Student: A site on bacterial small ribosomal subunit protein uS9 mixes greasy side chains with lysines and arginines. How does a binder cover nonpolar surface amid so much charge?

The target sequence: MDDRTYATGRRKEAIAKVWIRPGQGEIIVNNKEMGAYFNRKTAEMVVRQPMVLTETLTSVDIKATVLGGGLSGQAGALRLGISKALMFSNPDFRAPLKKAGFLTRDSRKVERKKYGRPGARKRFQFSKR

The starting 63-residue minibinder: QRRFFLERKIIDVRGLSESEKRRKIEEVLKKAKEFAKKNNFYVMIIPIEDPDPVVIYIFYEEQ

Predicted structure:
């Protein structure tokens, strides 16, 4: 049995093709480790959200190819593709993924309500508060 | 050692005015931001106001 699940996601001009399987949490994007590919904390967080929500961050491996658009759009396309693949592999994930807005191309609620700043406190003169 | 985790906050907004609903949501957001700042976490917050109840997903990442 092939244990990989395939799905695609799109965001603006970006397209993501996603394969997932049971694993240990490896995320490879365009033949690079995901963090090395994006090199941007906010994009990395966006990509991880579906797995954190479904508690699969350390139990699946992901291989993806992304093309088109910018890195922000690619991260969104990838999140959608991952969310679809998770839903296909386990239908019980559909409700939470849909509720969080991860199964829609239009993420206005997510974009409008997103808070937090990568590395915002790294520039403190007192790095330890 | 890096951690990434989620909190879910659920707000029952039946019978609340729009201003009361917003105030409750803002209180949750403020506490989440303060917690993230205290612990030097990155935070992303996704409030889902439709349907009722309001559900707020708060993603934290250690860095």

Tutor: Every structure and outcome here is a computed view of the interface, not a measurement. The binder starts with three strands laid against the target's helical surface. We compare each mutant of the binder with the incumbent, the best design so far.

Student: How would you classify F to S at position 4, K to F at position 9 and Y to F at position 42?

Tutor: Affinity-reducing, by prediction. Binder F4 originally lies against target R48, V52 and L57, and binder Y42 against target K41 and M45, while binder K9 has no consistent partner. The mutant has no reliable pose, and the edits' effects cannot be separated.

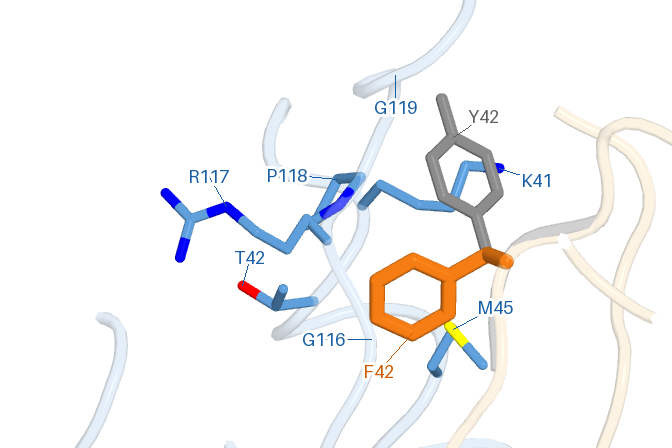
Y to F at position 42, overlaid on the earlier pose, with the old side chain gray, the new orange, and target residues including K41 and M45 blue. Here and below, any dashes link polar atoms that lie close in one sampled model; the text goes by what most predictions agree on, which may be fewer bonds.

Student: If built, would R to K at position 2 with F to S at position 4 beat the incumbent?

Tutor: Probably not; it is predicted to fall short. Binder R2 sits near the like charge of target R48, and lysine keeps that charge. Serine removes the first strand's ring from target V52 and L57, which seems the likelier cost, though the mutant's placement is uncertain.

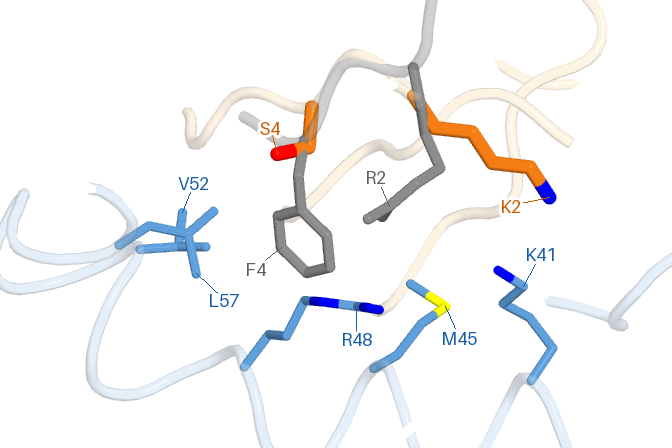
F to S at position 4 and R to K at position 2, overlaid on the earlier pose near target R48, V52 and L57.

Student: Is binding gained or reduced with N to Y at position 40 and F to N at position 59?

Tutor: Greatly reduced, in the prediction. Binder N40, in a loop, has no steady contact, but F59 on the third strand meets target Q49, V52 and F102. No dependable pose emerges; a small, polar asparagine probably covers that largely greasy patch poorly.

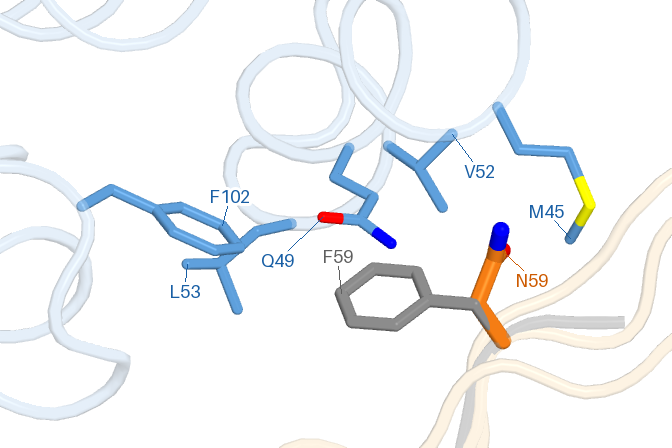
F to N at position 59, overlaid on the earlier pose near target Q49, V52 and F102.

Student: Explain what F to P at positions 4 and 59, with Q to M at position 63, does.

Tutor: It is predicted to impair binding severely, leaving no clear pose. Binder Q63 has no regular partner, but both rings that meet target V52 disappear. Proline also lacks the backbone hydrogen used in strand pairing, so the sheet itself may suffer.

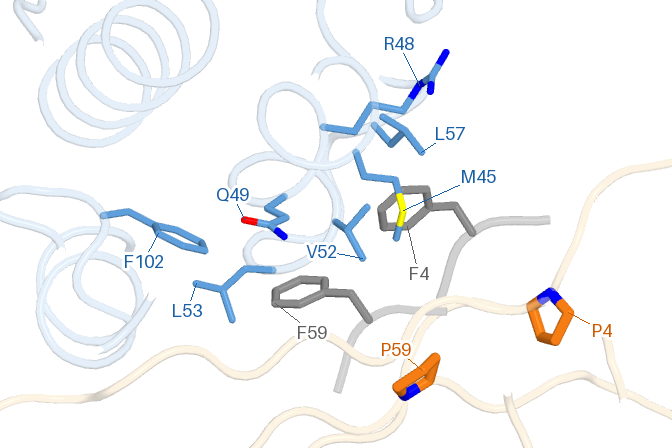
F to P at positions 4 and 59, overlaid on the earlier pose near target V52, L57 and F102.

Student: Classify F to D at position 4 with N to R at position 40.

Tutor: Strongly affinity-reducing, as modelled. Aspartate might seem a partner for target R48, but no trustworthy pose supports that pairing. It would also put charge beside target V52 and L57, where shedding water is probably costly. The loop arginine adds positive charge against an already basic target.

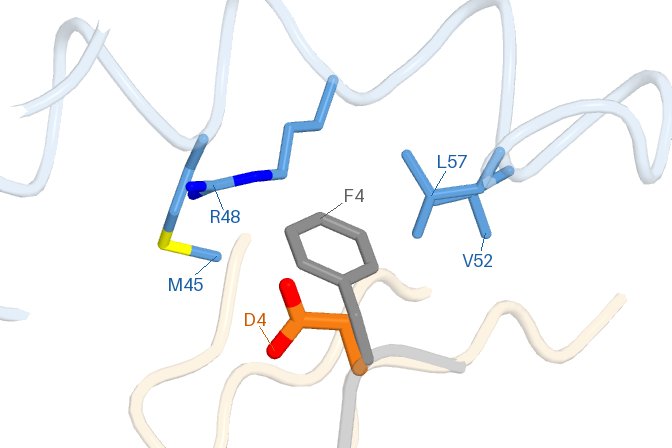
F to D at position 4, overlaid on the earlier pose near target R48, V52 and L57.

Student: Would Y to N at position 42, V to K at position 43 and F to M at position 59 outdo the incumbent?

Tutor: Probably not; predicted binding falls far short. The binder loses one ring against target K41 and M45 and another against V52 and F102. Binder V43 only grazes target M45, though lysine could disturb its strand. Without a settled pose, the blame cannot be divided.

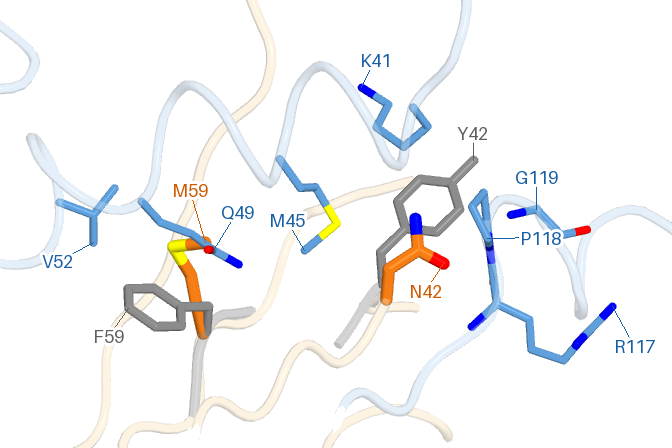
F to M at position 59 and Y to N at position 42, overlaid on the earlier pose near target K41, M45 and V52.

Student: Does binding rise or fall with R to Q at position 8 and I to N at position 45?

Tutor: It is predicted to fall sharply, with no convincing pose. Contacts don't explain this: binder R8 has no stable partner, and I45 only brushes target K114. Perhaps the isoleucine supports the binder's own fold.

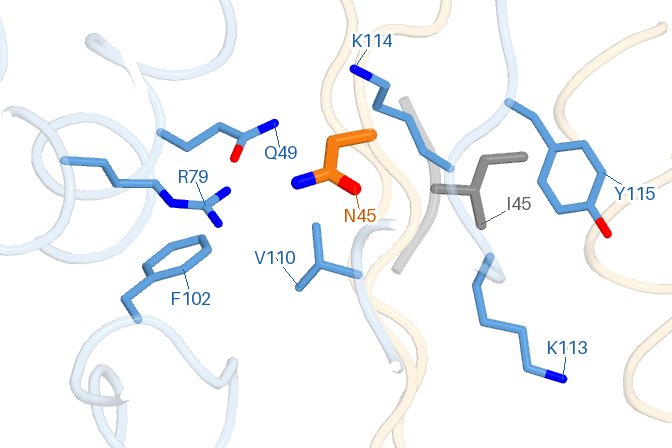
I to N at position 45, overlaid on the earlier pose near target K114 and Y115.

Student: What does M to I at position 44 with E to Q at position 61 do?

Tutor: It leaves predicted binding about unchanged, so the incumbent stays. Binder M44 reaches target T42, M45 and V46; isoleucine keeps only M45. Binder Q61 rests on that methionine too, giving up the glutamate's salt bridges to target K41 and R48. The pose shifts and binder V55 meets target K99, possibly compensating.

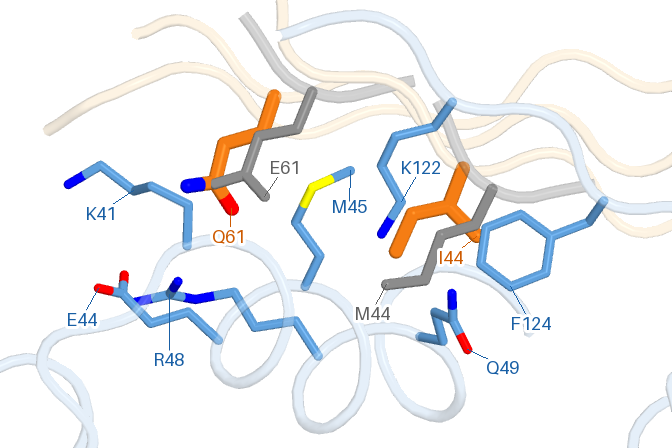
M to I at position 44 and E to Q at position 61, with target K41, M45 and R48.

Student: How do you class F to R at position 4, K to L at position 37 and E to M at position 49?

Tutor: As reducing predicted affinity. Binder K37 and E49 merely skim target F124 and K113, respectively. The new pose is unresolved, but arginine replacing binder F4 would bring like charge toward target R48 and probably suit V52 and L57 poorly.

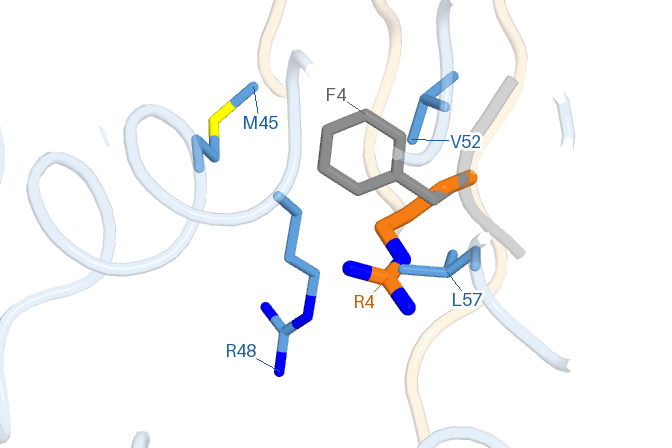
F to R at position 4, overlaid on the earlier pose near target R48, V52 and L57.

Student: Would R to K at position 2, Y to F at position 42 and M to F at position 44 beat the incumbent?

Tutor: Probably not; it is expected to bind much more weakly. The first two edits are conservative, whereas the third puts a rigid ring where flexible binder M44 fits against target T42, M45 and V46. Crowding is plausible, but there is no firm pose to confirm it.

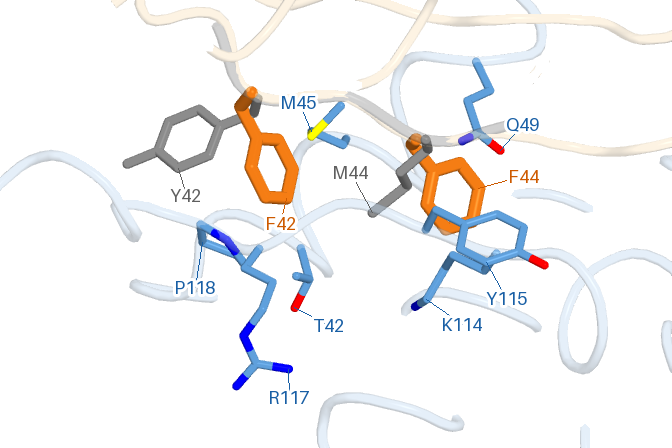
Y to F at position 42 and M to F at position 44, overlaid on the earlier pose near target T42, M45 and K114.

Student: Is binding gained or lost with M to Q at position 44 and F to Y at position 59?

Tutor: Much is lost, by prediction, and the placement becomes uncertain. Both edits roughly preserve size while adding polarity, an amide near target V46 and a hydroxyl near V52 and F102. Burying those groups without hydrogen-bond partners could explain the drop.

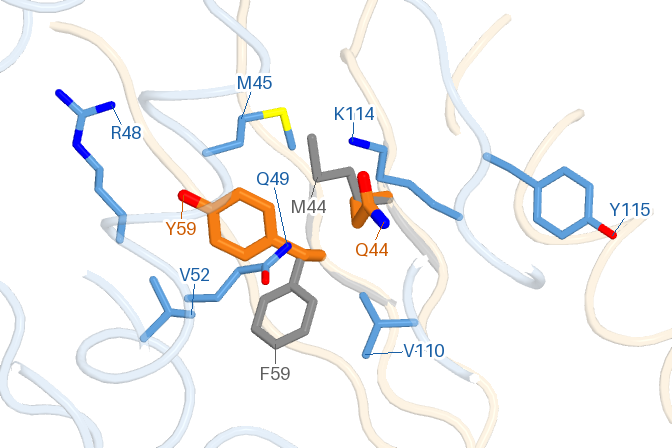
M to Q at position 44 and F to Y at position 59, overlaid on the earlier pose near target M45, Q49 and V52.

Student: Explain the effect of F to S at position 4, L to I at position 29 and M to R at position 44.

Tutor: Modelled binding is badly impaired, without a credible pose. The binder loses its F4 ring, reshapes the helix residue touching target Y115, and brings charge toward target M45 and V46. Any of these could contribute.

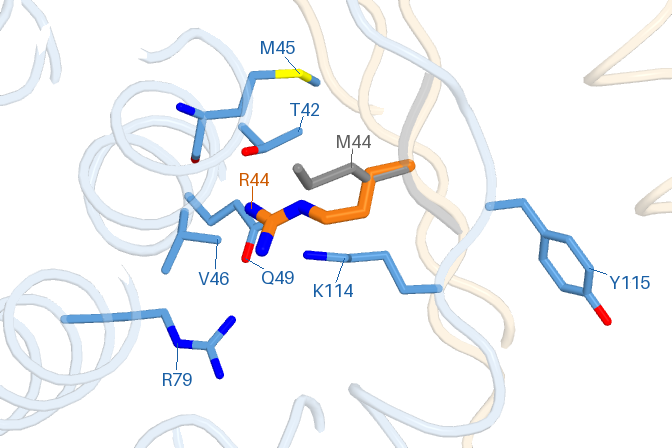
M to R at position 44, overlaid on the earlier pose near target T42, M45 and V46.

Student: Classify K to Q at position 38 with Y to G at position 42.

Tutor: Strongly affinity-enhancing, by prediction; both edits carry forward in a new incumbent. Binder position 38 has no steady contact before or after, and glycine gives up the tyrosine's contacts with target K41 and M45. The pose shifts, and binder E61 loses its bridge to target R48. These contacts don't explain the gain; removing tyrosine may allow better seating, or removing lysine may ease repulsion.

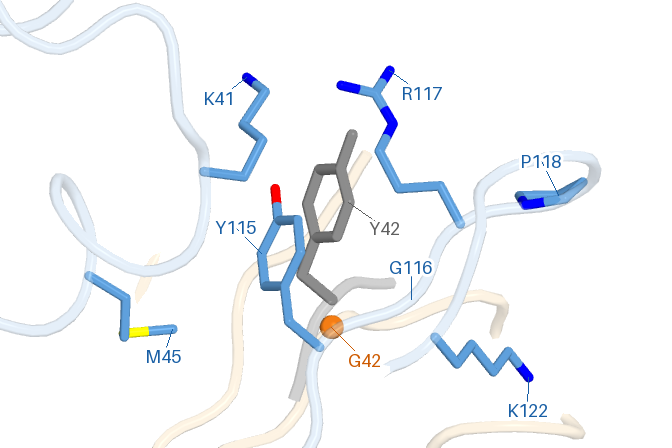
Y to G at position 42, with target K41, M45 and G116.

Student: Would G to F at position 42, P to E at position 47 and I to V at position 48 beat that incumbent?

Tutor: Most likely, yes; predicted binding improves, and all three are kept. In a shifted pose, binder F42 spans target K41, T42 and M45 on the helix and G116 and R117 in the loop, while binder I45 gains target Y115. Binder E47 only grazes target V110 through K113, where proline had no steady contact, and V48 retains target A100. The ring plausibly helps, though no mutant isolates it.

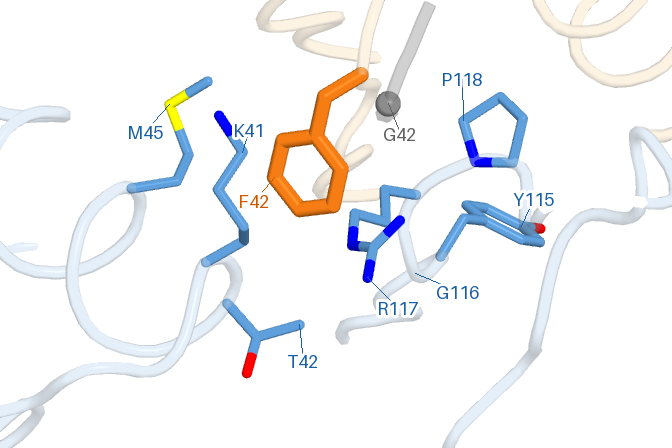
G to F at position 42, with target K41, T42, M45, G116 and R117.

Student: Is binding gained or reduced with F to Q at position 4 and F to Y at position 42?

Tutor: Greatly reduced, as computed. Binder F4 now covers target M45, R48, V52 and L57; glutamine keeps only V52. Tyrosine retains target K41 and M45 but loses T42, G116 and R117, perhaps because its hydroxyl fits poorly. As the pose moves, binder I45 leaves target Y115 and binder F59 leaves target M45. Binder E61 gains target M45 and a bridge to R48, apparently too little compensation.

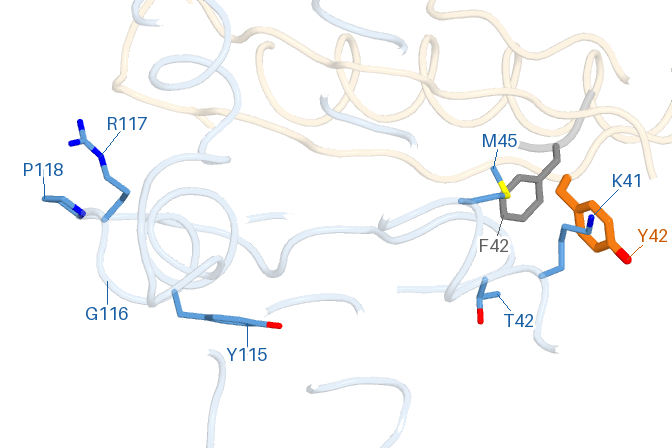
F to Y at position 42, with target K41, M45, G116 and R117.

Student: What does F to I at position 4 with F to R at position 59 do?

Tutor: It severely impairs predicted binding and yields no reliable pose. Isoleucine stays greasy but is smaller than binder F4. Arginine puts charge where binder F59 meets target M45, Q49, V52 and F102, probably the harsher change.

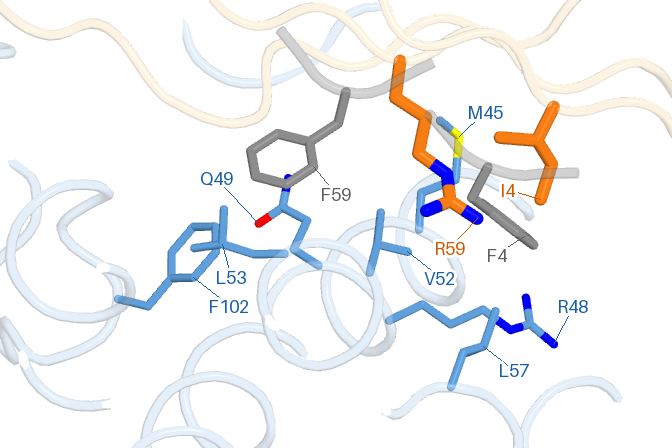
F to R at position 59 and F to I at position 4, overlaid on the earlier pose near target V52, L57 and F102.

Student: Which design is best overall?

Tutor: The one carrying Q38, F42, E47 and V48. Its interface is confidently modelled, and its predicted binding is far better than the start's.

Its sequence: QRRFFLERKIIDVRGLSESEKRRKIEEVLKKAKEFAKQNNFFVMIIEVEDPDPVVIYIFYEEQ

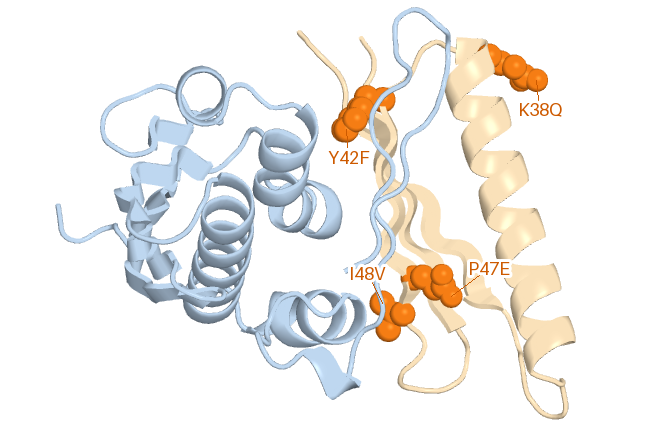
The final complex, with the target pale blue, the binder pale orange and side chains differing from the start as orange spheres.

Student: So what does this target want from a binder?

Tutor: The predictions favor a hydrophobic sheet face: phenylalanine at binder position 4 against target V52 and L57, another at 59 against V52 and F102, and flexible methionine at 44 against T42, M45 and V46. At binder position 42 they favor phenylalanine linking the target's helix and loop, though it also appears in losing mutants that alter F4 or M44. Around these, binder L6, I46, V48 and Y57 cover target L53, A100 and F102, while binder K33 and I45 meet target Y115.

Salt bridges seem less decisive, although binder E61 keeps one with target K41. The predictions disfavor polar, charged or proline replacements at binder positions 4 and 59, polarity or a ring at 44, and asparagine at 45. Because the edits come in groups, each preference remains an inference.